Target, an S-adenosyl-L-methionine-dependent methyltransferase from Aspergillus: MRIADLGTGTGIWCIDLSYELDTAEICGYDISDLSYPPSATLPANVKLGKLDALSDLPEEYRGAFDVVHLRLWICVIKDNCPDKLIEVATAMLKPGGYIQWEEIGRDTSLVTSSPMQRLESLYSRQLESERIDPSWVGRLPDIFRDKGFDVLQGELGLWDKTVRGLYYANYLVVVMSVMRSNSADSKEKSTDLESIARELFDQRDVDHGFAWRPIELVAQKAKRA

Starting design, a 63-residue minibinder: MEIIKILLLRSRPPSFLDDLISFAAQYIDDDDDEEQLRRYNEVREENRKLRESFRKSLKKFKF

Structure prediction before any mutation:
Amino acid sequence: MRIADLGTGTGIWCIDLSYELDTAEICGYDISDLSYPPSATLPANVKLGKLDALSDLPEEYRGAFDVVHLRLWICVIKDNCPDKLIEVATAMLKPGGYIQWEEIGRDTSLVTSSPMQRLESLYSRQLESERIDPSWVGRLPDIFRDKGFDVLQGELGLWDKTVRGLYYANYLVVVMSVMRSNSADSKEKSTDLESIARELFDQRDVDHGFAWRPIELVAQKAKRA
Amino acid sequence: MEIIKILLLRSRPPSFLDDLISFAAQYIDDDDDEEQLRRYNEVREENRKLRESFRKSLKKFKF
């Protein structure tokens, strides 16, 4: 059994899976290998390689995988258009193979406090300036059904209460970190969003609402006719 | 095939958290802000504890 992870980053998903599934070949792919650990430290069934999943797929990868996994593509996909990524991921799958896609969709109606409303308003402007619109995430089940996949799960959900607080804390650290280093922003502009995110982080025991919602899509590709 | 379907459908806490924090690490400099590094390390440690707890739970259900 062969499993591909597209946009593998550090390879952490591949490594974690290797503890549960030692009989599979687990292949992580990313356009950059700069975040990869040394190959000698990898589990025996994990390999990491370079692949641009938004470009034409080399023949050797076509129909080669039983599972294709994707996670956290929302900041890479521009203009609300995941089509090329879906096309490439579908092409990598054998007939009857599975897509697993872990992603986050945005629903600002869940925000309940003034500081969090201000953060999300500023962050919306940042996303728009980068042509990032995550509204495609909620459409994934219908997109895959329209492509003839059997969708086993993948409706936009809510975080489990036992982990929601930790996802929220991680989000705020990401916002603070990215906005400090954004060369497109003035120091004053970065300070506003960063300082709101710091205040929210320091008060994270108070429920401010959380605009991001998880999706865990699992879909089976049609078998050959 | 049935085993892989079961593995894919079960809820897994996450290395997704570690993807988020690793993305943030690209923008953190040890020299620039001790309070920001402290917040980052606090969240990173909480992520590690959750993964450990989840892995212990999984060892009860061998495949």
């Amino acid at each position: 059994m062969r499993i591909a992870d597209l946009g593998t980053g550090t390879g952490i998903w591949c490594i974690d899976l290797s503890y549960e599934l030692d009989t599979a070949e687990i292949c992580g792919y990313d356009i950059s290998d700069l975040s990869y650990p040394p190959s000698a430290t990898l589990p025996a069934n994990v390999k990491l390689g370079k692949l641009d999943a938004l470009s034409d797929l080399p023949e050797e990868y076509r129909g080669a995988f039983d599972v294709v996994h994707l996670r956290l593509w929302i900041c890479v996909i521009k203009d609300n258009c995941p089509d090329k990524l879906i096309e490439v991921a579908t092409a990598m799958l054998k007939p009857g193979g599975y897509i697993q896609w872990e992603e986050i969709g945005r629903d600002t109606s869940l925000v309940t406090s003034s500081p969090m409303q201000r953060l999300e308003s500023l962050y919306s402007r940042q996303l728009e300036s980068e042509r990032i619109d995550p509204s495609w995430v909620g459409r994934l089940p219908d997109i895959f059904r329209d492509k003839g996949f059997d969708v086993l799960q993948g409706e936009l959900g809510l975080w489990d209460k036992t982990v929601r607080g930790l996802y929220y804390a991680n989000y705020l650290v990401v916002v603070m970190s990215v906005m400090r280093s954004n060369s497109a922003d003035s120091k004053e502009k970065s300070t506003d969003l960063e300082s709101i995110a710091r205040e929210l982080f320091d008060q994270r025991d108070v429920d401010h609402g959380f605009a991001w919602r998880p999706i865990e899509l699992v879909a089976q590709k049609a078998k050959r006719a | 095939m049935e085993i892989i379907k079961i593995l894919l459908l079960r809820s897994r806490p996450p290395s997704f958290l570690d993807d988020l924090i690793s993305f943030a690490a690209q923008y953190i400099d040890d020299d620039d802000d001790e309070e920001q590094l402290r917040r980052y390390n606090e969240v990173r440690e909480e992520n590690r504890k959750l993964r450990e707890s989840f892995r212990k739970s999984l060892k009860k259900f061998k495949f």

The site was a broad one. The binder's first helix lay against target strands bearing Tyr98, Gln100 and Val218. Its second ran from the target's Arg71 and Leu72 along the helix spanning Leu166 to Ser181, and its third followed that helix and reached Phe201, Asp202 and Arg204. Every structure and outcome here was predicted, and no binding was measured. The starting design served as the first reference.

The first design was L8I/F16M. Leu8 had packed against the target's Val67, Tyr98, Gln100 and Val218, and Phe16 against its Arg71, Leu72, Ile104 and Tyr167. It would seem that the pair left predicted affinity about where it was, and the reference stayed. Ile8 kept only Val218, while Met16 traded Ile104 for Glu102. Both side chains were still sizeable and hydrophobic, which may explain the tolerance.

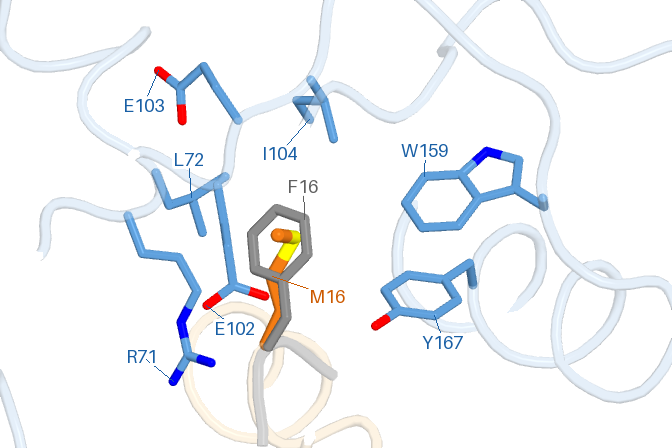
F16M beside target Arg71, Leu72, Glu102 and Tyr167, with the old side chain gray, the new one orange and target residues blue. Dashes in these pictures mark polar contacts in a single prediction; the discussion ignores those that don't recur across predictions.

L8M/F16Y/F23M/E42R changed the same two positions, plus Phe23, which had rested on the target's Val174 and Val178, and Glu42, which had formed a salt bridge with its Arg204. This variant showed reduced predicted binding. Met8 touched the target's Leu152 and Val218, Tyr16 reached Trp159 in place of Ile104, and Met23 exchanged Val178 for Cys75. Arg42 put a positive charge beside Arg204, a plausible cost, though no replacement was tested alone.

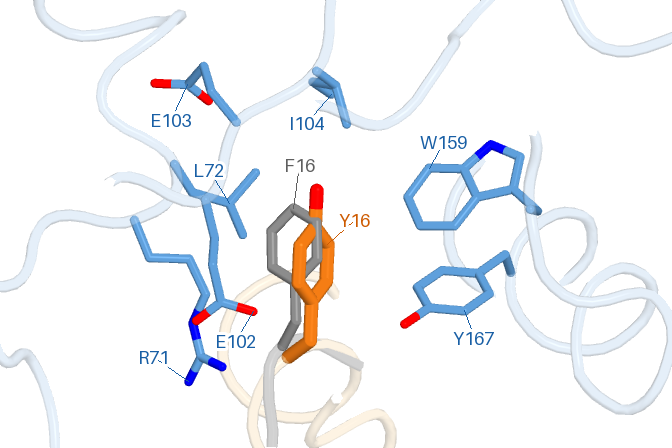
F16Y among target Arg71, Leu72, Ile104, Trp159 and Tyr167.

L17S/N47D altered two residues that met at the target's Asn170. Leu17 had packed on it and on neighboring Leu166 and Tyr167, and Asn47 had hydrogen-bonded to it. I'd call this pair a heavy loser for predicted binding. The model could no longer place the binder reliably. Serine probably left a hydrophobic patch uncovered, and aspartate brought a charge where a neutral amide had served.

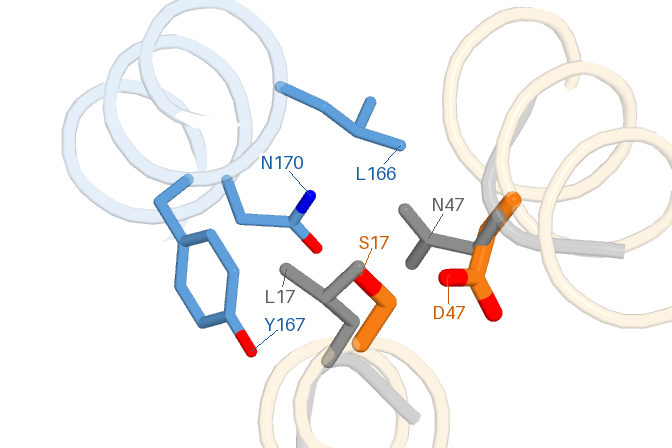
L17S/N47D, overlaid on the reference pose, with target Leu166, Tyr167 and Asn170.

In D18M/D19H, the original Asp18 had touched the target's Ile12, and Asp19 had made a salt bridge with its Arg71. Modelled affinity appeared to end up lower. Met18 still touched Ile12, and His19 hydrogen-bonded to Arg71 and packed on it and Leu72. The binder's Ile21 and Val43 both lost target Val173. A largely neutral histidine was perhaps a poor substitute for a carboxylate next to arginine.

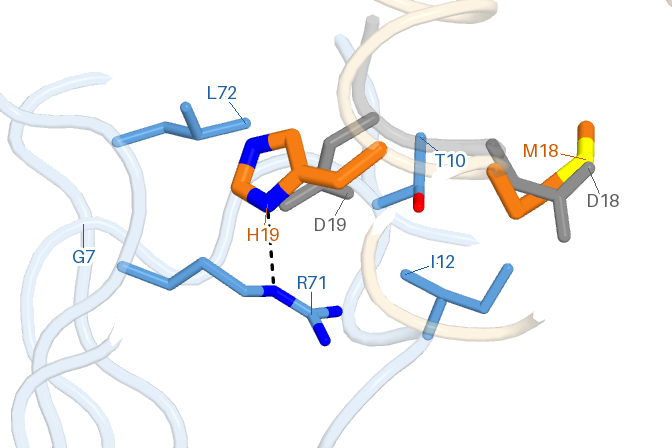
D18M/D19H near target Ile12, Arg71 and Leu72.

S11T/E42Q replaced Ser11, a loop residue that only grazed the target's Glu216, and Glu42, the partner of its Arg204. The variant showed essentially unchanged computed binding and was not kept. Thr11 had no lasting contact, and Gln42 just brushed target Phe201 and Arg204. That salt bridge looked dispensable, possibly because the binder's Glu46 also paired with Arg204.

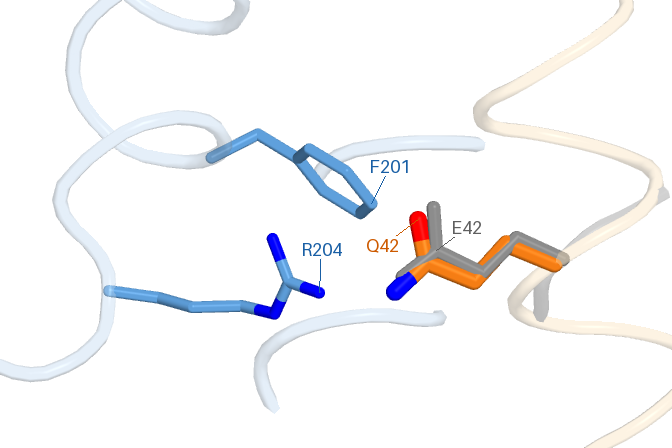
E42Q beside target Phe201 and Arg204.

L8I/R39D combined a change at Leu8, on the target's strands, with one at Arg39. That arginine had packed on target Met176, Arg198 and Phe201 and paired with Asp202, despite the like charge of Arg198. I'd rate this design a clear loser, with far weaker predicted binding. No dependable pose emerged. Since Ile8 had been tolerated alongside Met16, I suspected Asp39, which was too short for the same packing and could not pair with Asp202.

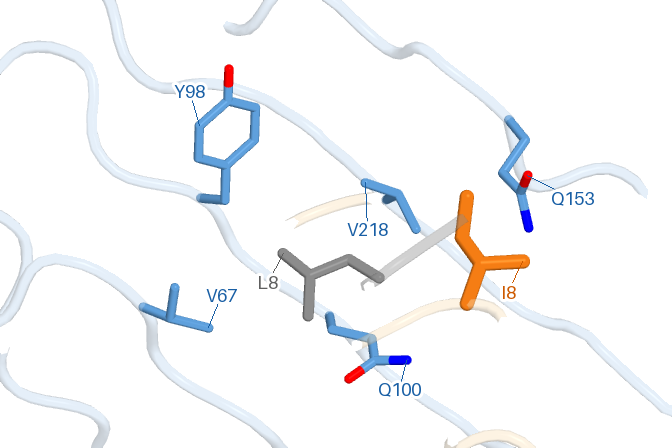
L8I with target Val67, Tyr98, Gln100 and Val218.

F16S/R51I took on Phe16, seated by the target's Arg71 and Leu72, and Arg51, which had packed on its Ile12 and formed a salt bridge with its Asp16. It would seem that these replacements left expected affinity far lower. The binder's placement became uncertain. Serine could hardly fill the space that methionine had managed to occupy, and isoleucine offered no charge, so either may have been responsible.

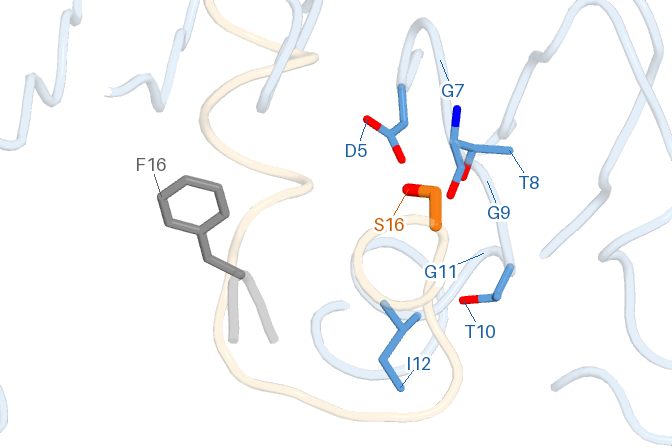
F16S, overlaid on the reference pose, with target Asp5, Gly7 to Gly11, and Ile12.

S11G/R39Y paired the lightly engaged Ser11 with Arg39, which had linked the third helix to the target's Phe201 and Asp202. This variant showed sharply reduced binding in the prediction, with no trustworthy pose. Tyrosine supplied bulk without a positive charge, which again suggested a role for the Asp202 salt bridge. Glycine may also have loosened the binder's loop.

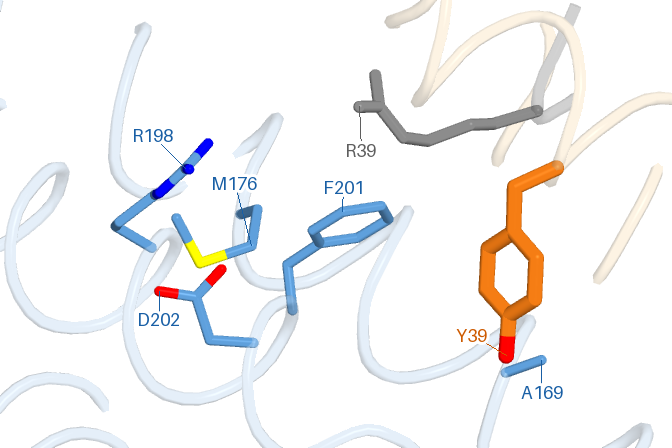
R39Y near target Met176, Arg198, Phe201 and Asp202.

Next came S11K/P13W/D31V/Q36L. Ser11 had skimmed the target's Glu216, Pro13 and Asp31 had made no persistent contact, and Gln36 had packed on target Met176 and hydrogen-bonded to Ser177. I'd call this set a winner for modelled binding, and it became the reference with all four replacements. Trp13 packed on target Trp159 and Glu216, and Leu36 on Met176 and Arg180. Lys11 remained marginal and Val31 had no steady partner. The binder's Phe16 also gained target Trp159, and its Ile21 gained Asn170. A large ring covering unused surface was an attractive explanation, but it was never isolated.

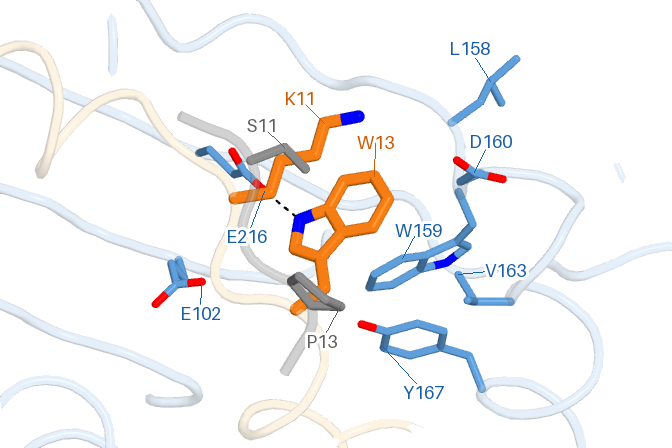
S11K/P13W with target Trp159, Asp160, Val163 and Glu216.

K5L/L9F changed the first helix, where Lys5 had lain against the target's Tyr98 and Leu152, and Leu9 against its Gln153 and Val218. The pair appeared to leave predicted affinity higher, and both replacements were carried into the new reference. Leu5 kept only Tyr98, and Phe9 had the same partners as the leucine. Farther off, the binder's Val31 settled on target Arg180 and Ser181, while its Phe16 lost Glu102 and Ile104. Fuller hydrophobic coverage of the strands may have helped, although the contacts alone did not explain the gain.

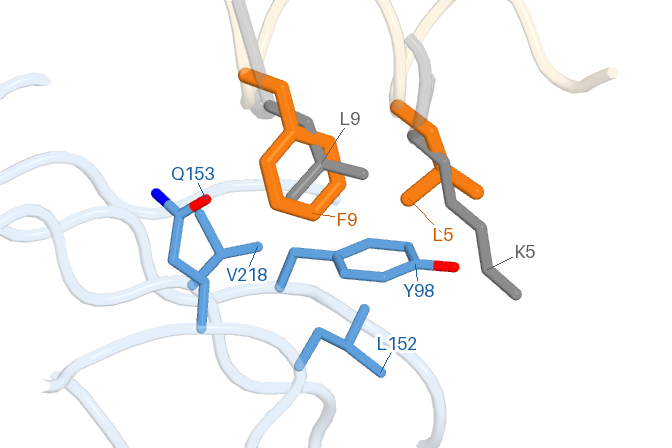
K5L/L9F against target Tyr98, Leu152, Gln153 and Val218.

L7R/Y27L replaced Leu7, which had packed on the target's Glu20 and Leu21, and Tyr27, which had covered its Ser177, Val178 and Ser181. The variant showed greatly reduced computed binding, and no bound arrangement was convincing. Arginine might have suited Glu20, but probably fitted poorly against Leu21. Leucine may have lacked the reach of the tyrosine ring.

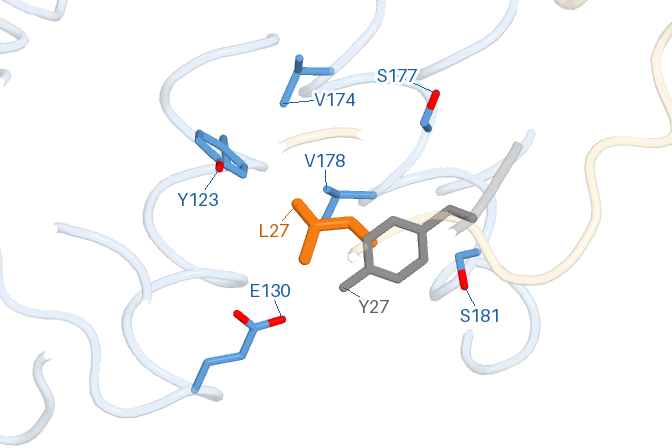
Y27L, overlaid on the reference pose, near target Ser177, Val178 and Ser181.

F16W/A24T/R51L/F63P touched four separate spots. Phe16 had contacted the target's Arg71, Leu72 and Trp159, Ala24 its Val174, Arg51 its Ile12, and Phe63 its Met1 and Leu21. I'd count this one a loser by a wide margin for predicted binding. The model settled on no reliable complex. Larger side chains at 16 and 24 may have crowded the interface, and Arg51 and the terminal ring were gone too, so the cause stayed unresolved.

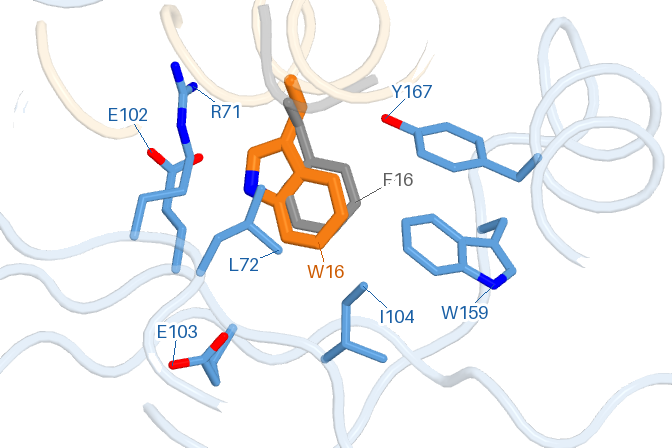
F16W among target Arg71, Leu72, Trp159 and Tyr167.

F16M/V31L/R39E/F63V revisited Phe16 and Phe63, along with Val31, then on the target's Arg180 and Ser181, and Arg39, on its Phe201 and Asp202. It would seem that modelled affinity came out lower. Met16 swapped target Trp159 for Tyr167, Leu31 added Ser177, and Val63 fell out of steady contact. Glu39 kept Phe201 and paired with Arg204 instead of Asp202. That alternative partner may be why this design suffered less than the one with the shorter Asp39.

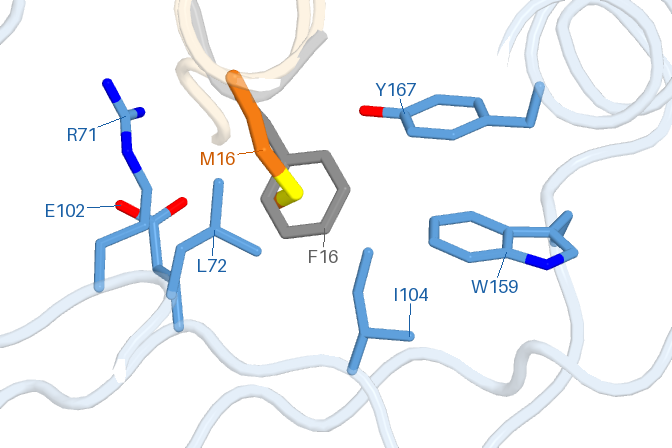
F16M with target Arg71, Leu72, Trp159 and Tyr167.

L8I/F16M was then applied to the current reference. Here Leu8 had packed on the target's Tyr98, Gln100 and Val218, with a backbone hydrogen bond to Gln100, and Phe16 on its Arg71, Leu72 and Trp159. The variant showed reduced predicted binding. Met16 kept all those partners. Ile8 retained the hydrogen bond but moved to target Ile3, Leu17, Leu21 and Val67, while the binder's Phe9 left Gln153 and picked up Tyr98 and Gln100. The first helix had apparently shifted, suggesting that a pair tolerated earlier fitted less well with its new neighbors.

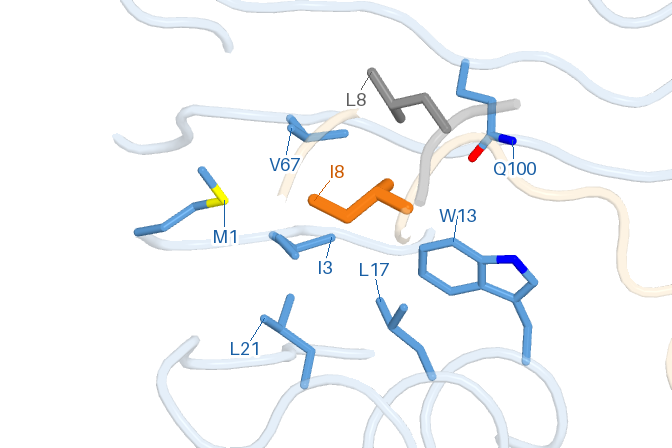
L8I near target Ile3, Leu17, Leu21, Val67 and Gln100.

In F9Y/R39H/F61L/F63Y, Phe9 had rested on the target's Gln153 and Val218, and Arg39 on its Phe201 and Asp202. Phe61 had made a backbone hydrogen bond with target Glu20, and Phe63 had covered Met1 and Leu21. I'd call the combination a major loser for expected binding. Tyr9 and Leu61 preserved the old contacts, but Tyr63 held none steadily, and His39 kept Phe201 without a salt bridge. Those losses seemed the likeliest causes.

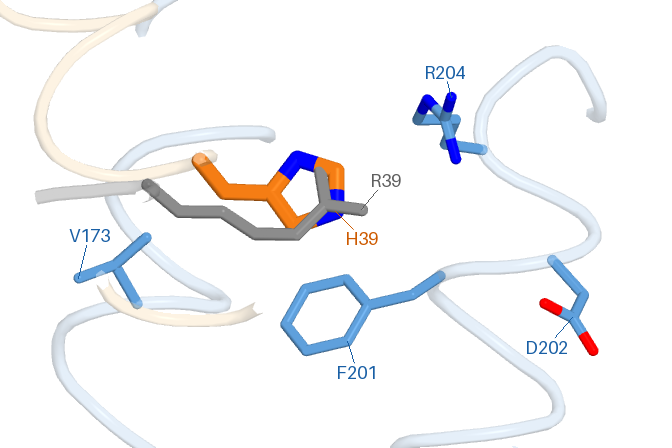
R39H beside target Phe201, Asp202 and Arg204.

I4V/A24L/Y40F/F61I replaced Ile4, which had packed on the target's Met1, Val67 and Tyr98, and Ala24 and Tyr40, which had touched its Val174 and Val173 respectively. It also replaced Phe61, bonded through the backbone to target Glu20. Predicted affinity appeared to be left far lower. Val4 lost Val67, while the other three kept their partners. The binder's Ile21 lost target Val173, and its Tyr27 lost Ser177. Leu24 may have pushed the second helix outward, but these modest changes did not fully explain the drop.

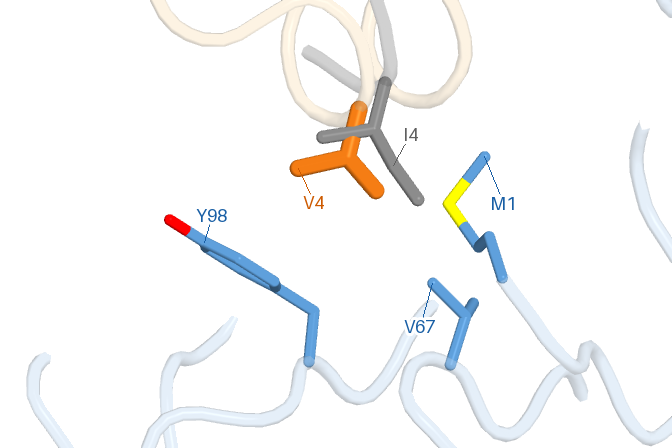
I4V with target Met1, Val67 and Tyr98.

The best design overall carried K5L/L9F/S11K/P13W/D31V/Q36L. It was predicted to bind far better than the start, with a confidently modelled interface: MEIILILLFRKRWPSFLDDLISFAAQYIDDVDDEELLRRYNEVREENRKLRESFRKSLKKFKF

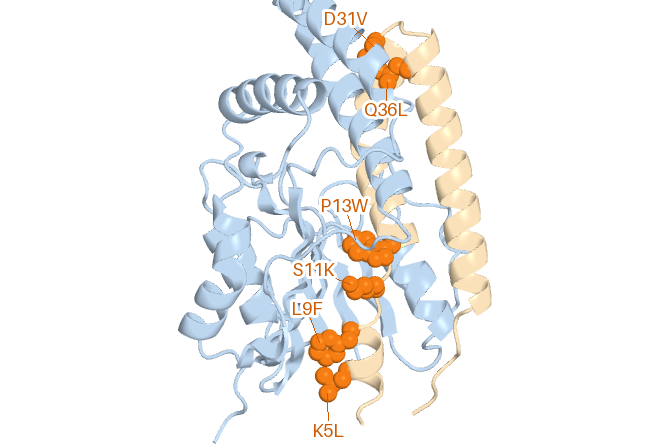
The final complex, with the target pale blue, the binder pale orange and side chains that differ from the start as orange spheres.

The predictions favored broad hydrophobic coverage of this target, though every replacement was judged in combination. On the binder's first helix, that meant Ile4, Leu5, Leu8 and Phe9 over the target's Tyr98 and Val218 strands, with Leu7 and the terminal Phe63 on its Leu21. The second helix did best with Trp13 and Phe16 around target Trp159, Leu17 on Leu166 and Tyr167, a small Ala24 against Val174, and Tyr27 across Ser177 to Ser181. Val31 and Leu36 extended the packing along that target helix.

The favored polar pairs were binder Asp19 with target Arg71, binder Asn47 with target Asn170, and binder Arg39 with target Asp202. Glu42 could give up its charge, though a design reversing it fared worse. Every design replacing Arg39, Ala24, Arg51 or Phe63 lost predicted affinity. The models also argued against serine at binder positions 16 and 17, and against assuming that a replacement tolerated once would be tolerated after its neighbors changed.